Q: What surface does the binder cover on this target, a bacterial AMP-binding enzyme?

A: A mostly helical patch, where alanines, leucines and prolines lie among charged and polar side chains. All structures and outcomes here are computed, not measured.

Q: The target sequence is: MKIRGFRIELGEIEACLLAAPGVREAAVVARHGQLVGYVVADDEALLAPLRERLQAQLPDYMVPARLMRLERMPLTPNRKLDRKALPEPQLQVRVREHV

The starting antibody Fv is: VH: EVQLQESGPSLVKPSQTLSLTCSVTGDSITSGVWSWIRKFPGNKLEYMGYITSRGYTRYHPSLKSRISITRDTSKNQYYLQLNSVTTEDTATYYCARNGDGYWGQGTSVTVSS VL: DIVLTQSPATLSVTPGDSVSLSCRASQSVGLFLHWYQQKSHESPRLLIKYASILNSGIPSRFSGSGSGTDFTLSINSVETEDFGMYFCQQGLSKAWTFGGGTKLEIK

A model of the two together, with the target as the first chain:
Amino acid sequence: MKIRGFRIELGEIEACLLAAPGVREAAVVARHGQLVGYVVADDEALLAPLRERLQAQLPDYMVPARLMRLERMPLTPNRKLDRKALPEPQLQVRVREHV
Amino acid sequence: EVQLQESGPSLVKPSQTLSLTCSVTGDSITSGVWSWIRKFPGNKLEYMGYITSRGYTRYHPSLKSRISITRDTSKNQYYLQLNSVTTEDTATYYCARNGDGYWGQGTSVTVSS
Amino acid sequence: DIVLTQSPATLSVTPGDSVSLSCRASQSVGLFLHWYQQKSHESPRLLIKYASILNSGIPSRFSGSGSGTDFTLSINSVETEDFGMYFCQQGLSKAWTFGGGTKLEIK
Repeated sequence: MKIRGFRIELGEIEACLLAAPGVREAAVVARHGQLVGYVVADDEALLAPLRERLQAQLPDYMVPARLMRLERMPLTPNRKLDRKALPEPQLQVRVREHV
Repeated sequence: EVQLQESGPSLVKPSQTLSLTCSVTGDSITSGVWSWIRKFPGNKLEYMGYITSRGYTRYHPSLKSRISITRDTSKNQYYLQLNSVTTEDTATYYCARNGDGYWGQGTSVTVSS
Repeated sequence: DIVLTQSPATLSVTPGDSVSLSCRASQSVGLFLHWYQQKSHESPRLLIKYASILNSGIPSRFSGSGSGTDFTLSINSVETEDFGMYFCQQGLSKAWTFGGGTKLEIK
């Protein structure tokens, strides 16, 4: 997959998330030119450490703009990940602190 | 309760391929992350690599040229293949589910002529 | 690779003593530092994840602290079942590494 001229292997991002203790499932998709990560994890508190891991292991253009916790992954009738059914991340206002 | 059991040869000759099986009961290998770890003589542990719930693999860079981790979801098994072994590959090999402390008993593998 | 240096290599104690085991990373690992225990003839088990979070089923006499490069595993009032090897493991970088271990033994 290409985003802003970079070739991106979504599976590498998913593996980075999946390998962290407490993460049971992970999926990464491209939406509106940005990467969005989704995890099924034991605790919402894991999201911040997971973001640190992504930033430490991946180049900046591979780090998802958003990371969300789900109760379970949506599945197609054939019991495969339904990437189209993944929820849209909630819109959040970004504030620049050092402008 | 998740249980993991390693199986395979205990003696392998240098330059051969080491092949090990992890049999999993109590949960599906299509959920979680399933890894191989080894312990050398002298109690040093090395994380070798893993396979994810979706079949994606990642390997320790020092092993990348000769390691393969695969799975058979219908048998609920995943596998280690380590090519071109030397005596430095003598170790106890463990399969494990990442992040929650479910490890197999370990299997001792000696690489010797 | 990130090198994890554990100290002491061996710690001899009497049951009931409280002890601290050190793990130092060659560069920051943030909170991605986990502690494992391995008793003789047993498989390793996860004690502490993310520096300080007690894994399910682990007794509360175990605790962890630290961040970045300096980490401590503490055992309050060592019990006879606690003797064995203790390993730290970093999970921040792609090349996950273990420390060399600390042997906790009966005095």

How do they meet?

A: The heavy chain covers G11, A15, L18 and A19, while the light chain covers P21 and the helix carrying P49 to Q57. H: and L: mark the antibody's chains, each numbered sequentially, and unprefixed residues belong to the target.

Q: What does L:F32->R do in CDR-L1?

A: It is predicted to be very damaging. The phenylalanine rests against P49 and R53, but with arginine the complex has no reliable modelled arrangement. A long, positive side chain may be unwelcome beside R53.

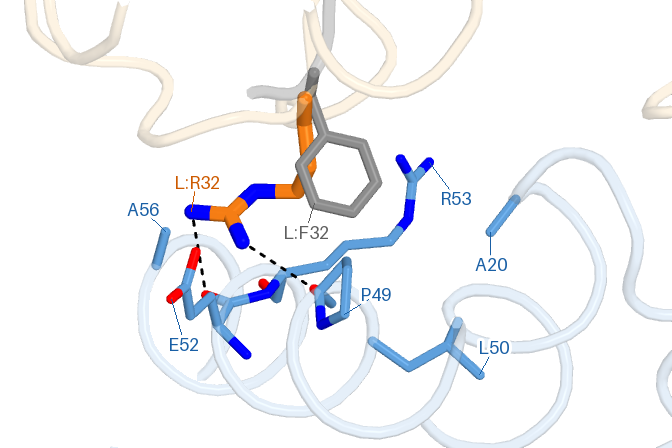
L:F32->R near P49, E52 and R53, with the old side chain gray, the new one orange and target residues blue. The close-ups each come from a single predicted structure, whose polar contacts are dashed; a bond that most other predictions lack is treated as absent in the text.

Q: And L:F32->N?

A: This ranks far better and becomes the best design so far. Asparagine still touches P49 and adds hydrogen bonds to its backbone and to E52, suggesting that a compact amide serves polar groups the ring cannot. Elsewhere, H:Y56 gains a hydrogen bond to E9, H:N98 meets A19, and H:G99 bonds to G22, backbone to backbone.

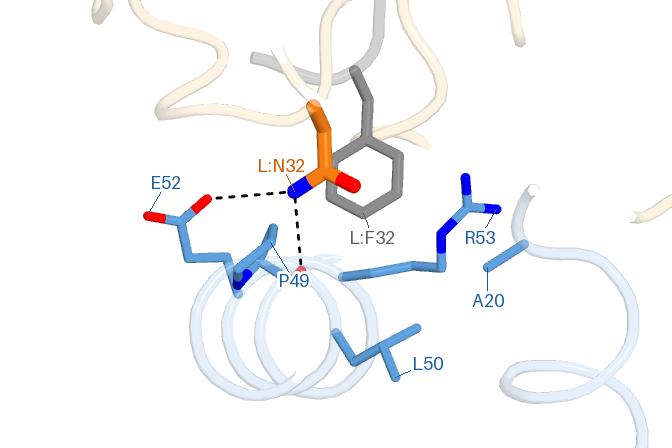
L:F32->N beside P49, E52 and R53.

Q: How does H:N98->V fare in CDR-H3?

A: It is predicted to be tolerated, without gain, and is not kept. Both side chains lie against A19, so this contact seems indifferent to polarity.

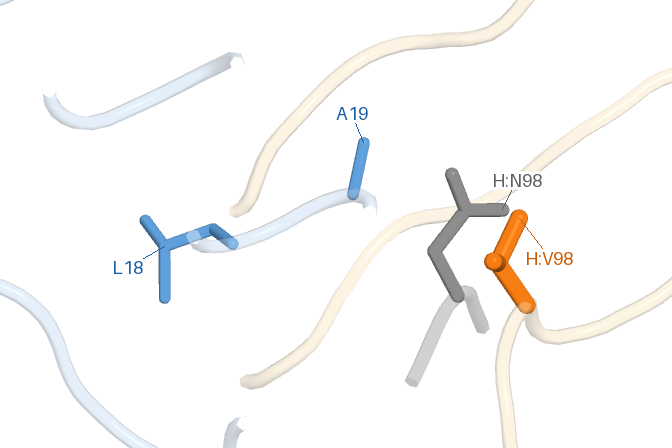
H:N98->V beside L18 and A19.

Q: What about H:R54->I in CDR-H2?

A: The ranking hardly moves, so arginine stays. It forms a salt bridge with E14 but sits near the positive R83, whereas isoleucine only grazes G11. Losing an attraction and a repulsion together may even out.

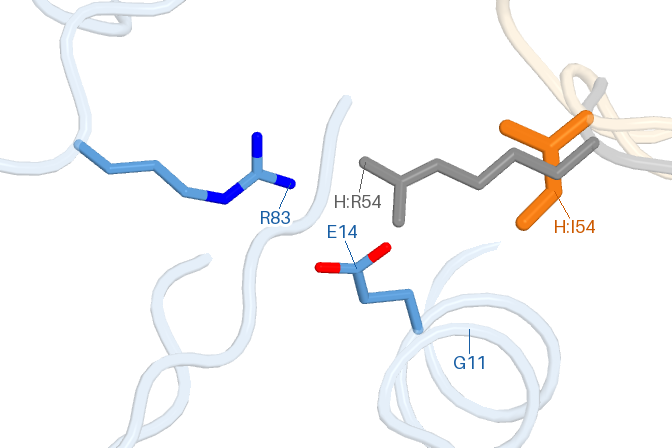
H:R54->I with G11, E14 and R83.

Q: And H:Y56->R, in the same loop?

A: Predicted binding is about the same, and tyrosine remains. Its hydrogen bond to E9 and contact with G11 give way to a salt bridge with E9, apparently an even trade.

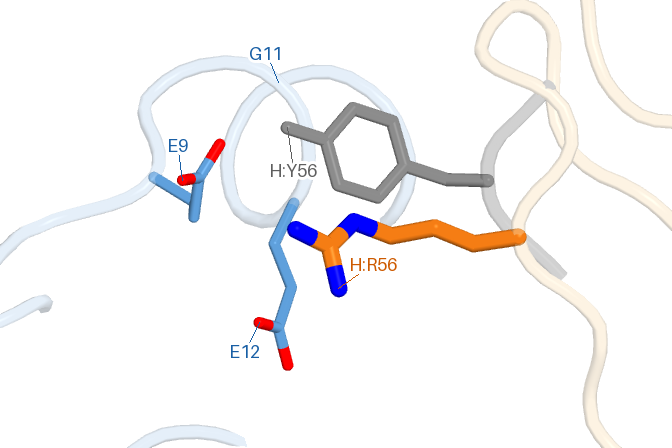
H:Y56->R near E9, G11 and E12.

Q: What comes of H:G99->S in CDR-H3?

A: Predicted binding is stronger, making this the best design so far. Both residues form the same backbone hydrogen bond with G22, so the contacts do not explain the gain. Serine may steady the loop, being less flexible than glycine.

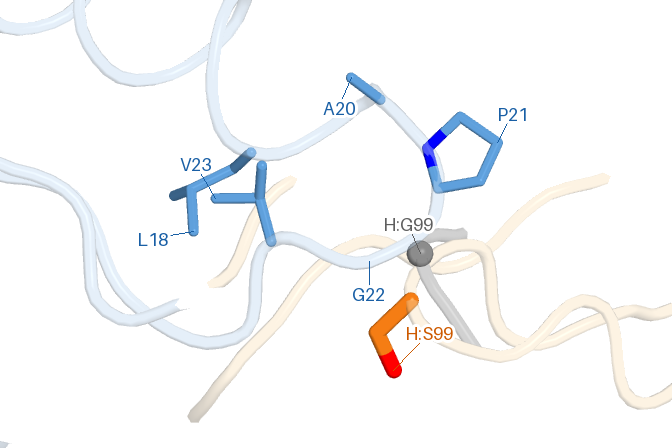
H:G99->S beside P21, G22 and V23.

Q: How does H:Y56->R do on this background?

A: It ranks about level and is set aside. Arginine replaces the hydrogen bond to E9 with a salt bridge and touches E12 as well as G11. Charge pairing at this probably exposed edge seems to add little.

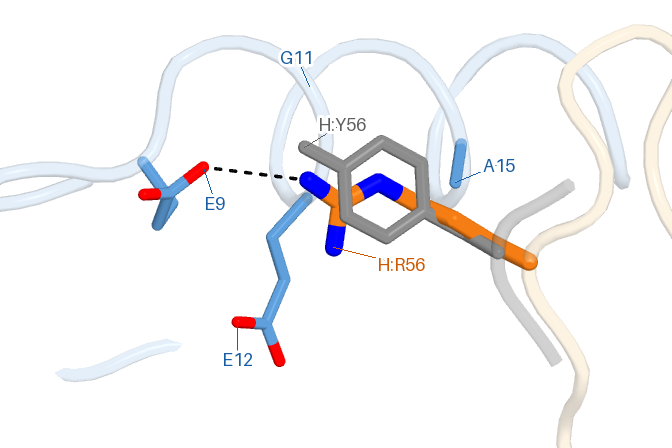
H:Y56->R with E9, G11, E12 and A15.

Q: What about H:S99->A + L:L31->F + L:S93->I, across CDR-H3, CDR-L1 and CDR-L3?

A: The combination ranks worse and is dropped. H:A99 keeps the G22 bond and reaches R24, while L:F31 preserves leucine's contacts with P49 and E52. L:I93 loses serine's backbone hydrogen bond to Q57, only brushing it and A56, and L:W96 leaves A19. Those losses could matter, but the trial isolates no substitution.

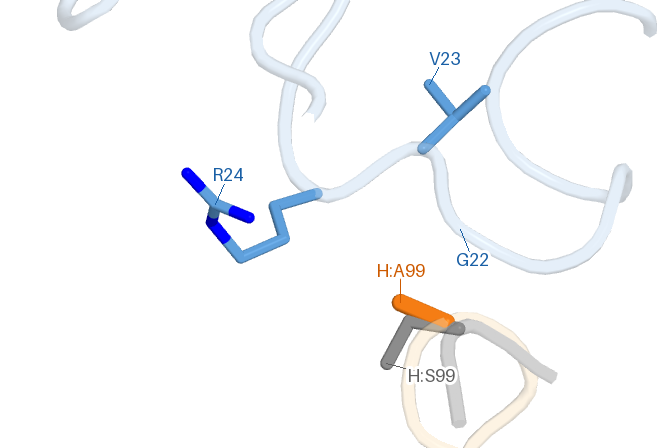
H:S99->A beside G22, V23 and R24.

Q: And H:V33->L in CDR-H1, as part of H:V33->L + H:S99->G + L:N32->F?

A: Predicted binding is much weaker, so none is kept. H:L33 adds A15 to valine's contacts with L18 and A19, and H:G99 retains the G22 bond. L:F32 lies against P49, E52 and R53 without asparagine's hydrogen bonds, and L:L31 loses hold of P49 and E52. Two substitutions undo earlier gains, which plausibly explains the fall and leaves the leucine's own effect unknown.

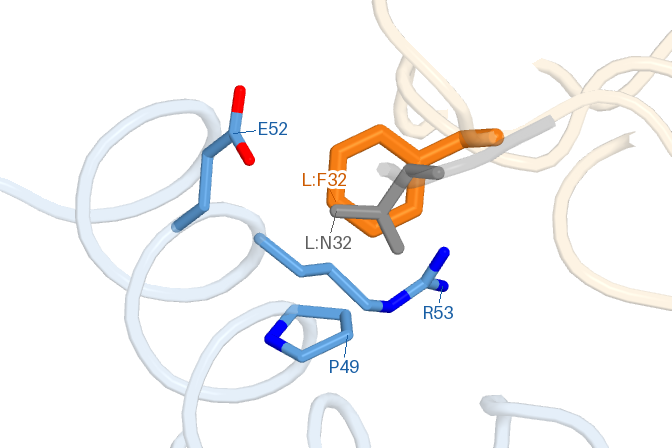
L:N32->F with P49, E52 and R53.

Q: What does H:S99->W do?

A: It is predicted to be tolerated but no better, so serine stays. Tryptophan keeps the G22 backbone bond and touches R24, while framework residue L:K49 meets D42. There appears to be room for bulk here, but no reward.

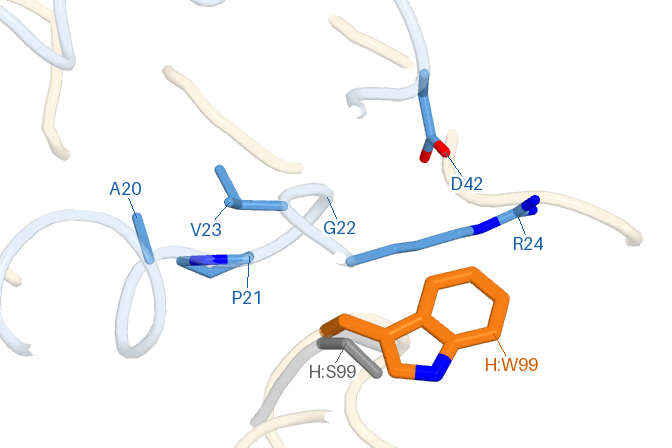
H:S99->W near G22, R24 and D42.

Q: And L:H34->L in CDR-L1?

A: The design ranks much the same, and histidine is retained. Either residue sits against P21, so that contact probably does not need a ring. A new contact between L:I53 and A45 brings no evident benefit.

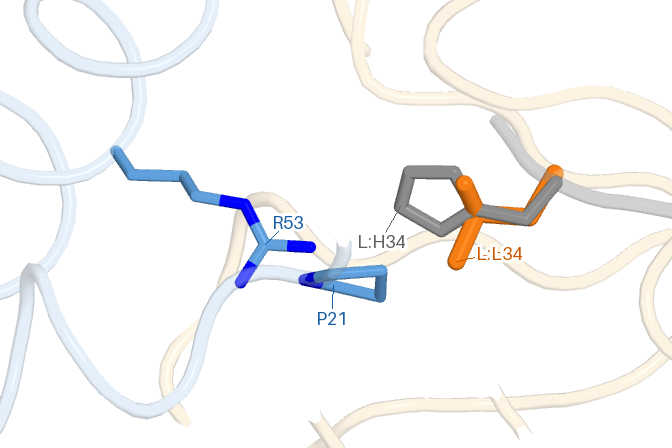
L:H34->L with P21 and R53.

Q: How about L:Y50->W in CDR-L2?

A: This is predicted to be damaging and is not carried forward. Tyrosine nestles against P21, L46 and P49 and hydrogen-bonds to the P21 backbone. Tryptophan keeps that bond and reaches A20 and L50, but L:N32 loses its hold on P49 and L:L31 its bond to E52. The larger ring may push CDR-L1 out of place.

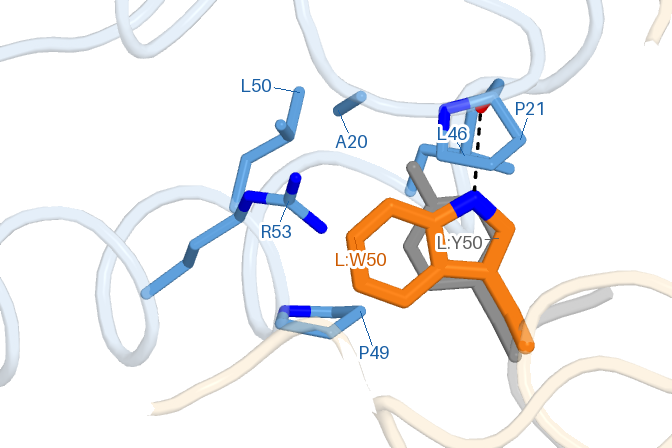
L:Y50->W among A20, P21, L46, P49 and L50.

Q: What happens with H:N98->V + L:G91->T + L:W96->S, in the two CDR3 loops?

A: Together they are predicted to be advantageous, giving a new best design so far. H:V98 stays against A19 but gives up asparagine's hydrogen bond to its backbone. L:T91 adds contact with P21, and its backbone keeps the bond to R53 while losing the one to Q57. L:S96 has no lasting target contact, where tryptophan touched A19 and R53, and L:K49 shifts from P21 to D42. Valine alone was neutral earlier, which hints at the light-chain pair, but no single substitution can be credited.

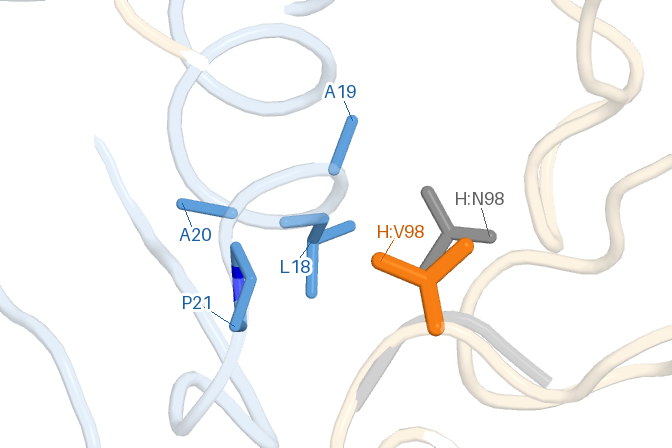
H:N98->V beside L18, A19, A20 and P21.

Q: What does L:L31->F do by itself?

A: Predicted binding is essentially unchanged, so leucine stays. Both residues touch P49 and bond to E52 through their own backbone, an interaction that needs no particular side chain.

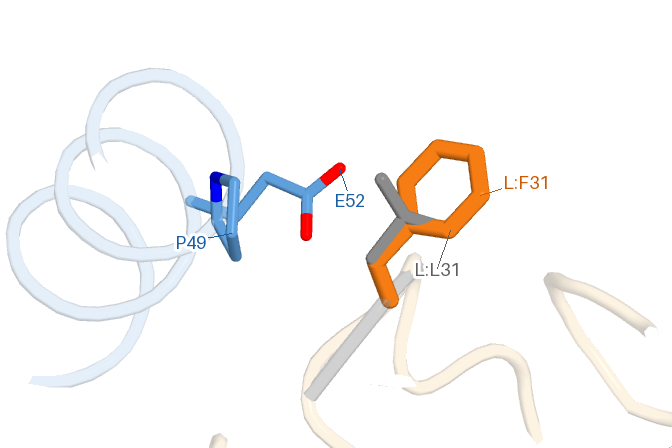
L:L31->F beside P49 and E52.

Q: And H:Y56->F?

A: It ranks about equal and is not adopted. On this background tyrosine lies against G11, E12 and A15 with no hydrogen bond, and phenylalanine keeps the first two contacts. The hydroxyl looks dispensable.

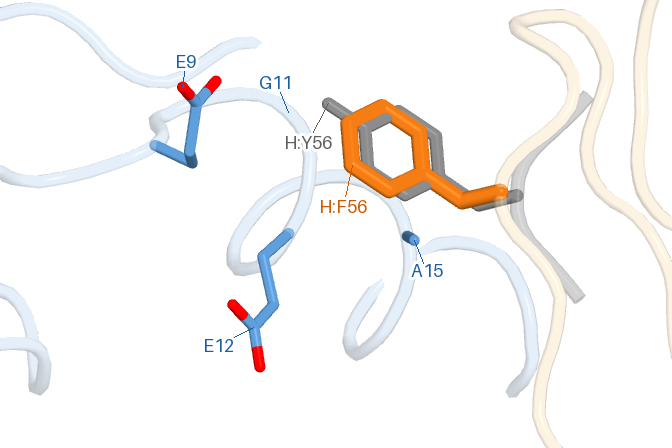
H:Y56->F with G11, E12 and A15.

Q: What about the CDR-H2 and CDR-L1 combination H:Y50->Q + H:T52->F + L:N32->F?

A: It ranks far worse and is discarded. H:Q50 scarcely reaches A19, which tyrosine covered, while H:F52 extends threonine's A15 contact to L18 and A19. L:F32 touches P49 and R53 but lacks asparagine's hydrogen bonds, and L:L31 loses its bond to E52. H:R58 also comes near the like-charged R53. Earlier trials make L:F32 a likely contributor, though the heavy-chain substitutions may share the blame.

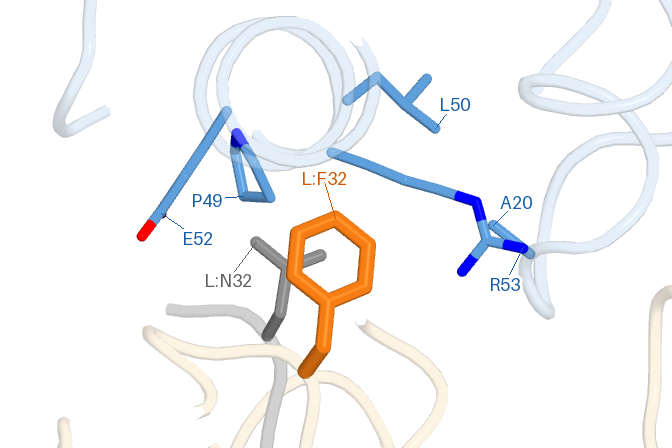
L:N32->F near P49, E52 and R53.

Q: Which design is best overall?

A: The one carrying H:N98->V + H:G99->S + L:F32->N + L:G91->T + L:W96->S. It ranks far better than the start, and its interface is predicted with confidence.

Its sequence is: VH: EVQLQESGPSLVKPSQTLSLTCSVTGDSITSGVWSWIRKFPGNKLEYMGYITSRGYTRYHPSLKSRISITRDTSKNQYYLQLNSVTTEDTATYYCARVSDGYWGQGTSVTVSS VL: DIVLTQSPATLSVTPGDSVSLSCRASQSVGLNLHWYQQKSHESPRLLIKYASILNSGIPSRFSGSGSGTDFTLSINSVETEDFGMYFCQQTLSKASTFGGGTKLEIK

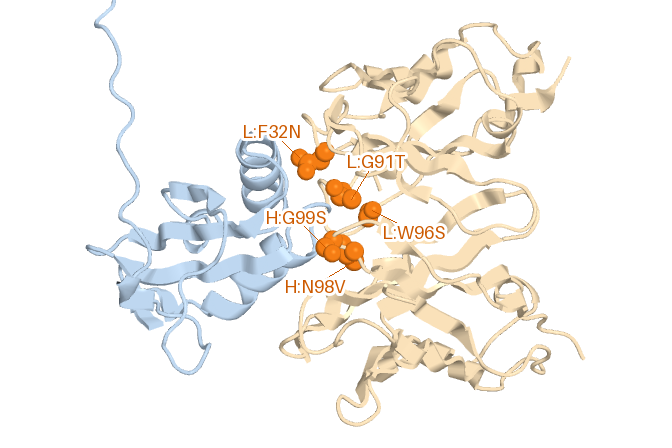
The final complex, with the target pale blue, the binder pale orange and side chains that differ from the start as orange spheres.

Q: What does this target want from a binder?

A: Most clearly, the predictions favor a compact polar residue, asparagine, at L:32, bonding to E52 and the P49 backbone. They prefer tyrosine to tryptophan at L:50, against P21, L46 and P49, and serine to glycine at H:99, opposite G22. H:V98, L:T91 and L:S96 are favored as a set.

In the modelled interface, H:V33, H:Y50 and H:T52 cover the nonpolar strip of A15, L18 and A19, while the CDR-L3 backbone bonds to R53 and Q57. H:54, H:56, L:31 and L:34 accept the alternatives tried, without gain. The predictions argue against arginine or phenylalanine at L:32, and against added bulk that costs CDR-L1 its hydrogen bonds to the target helix.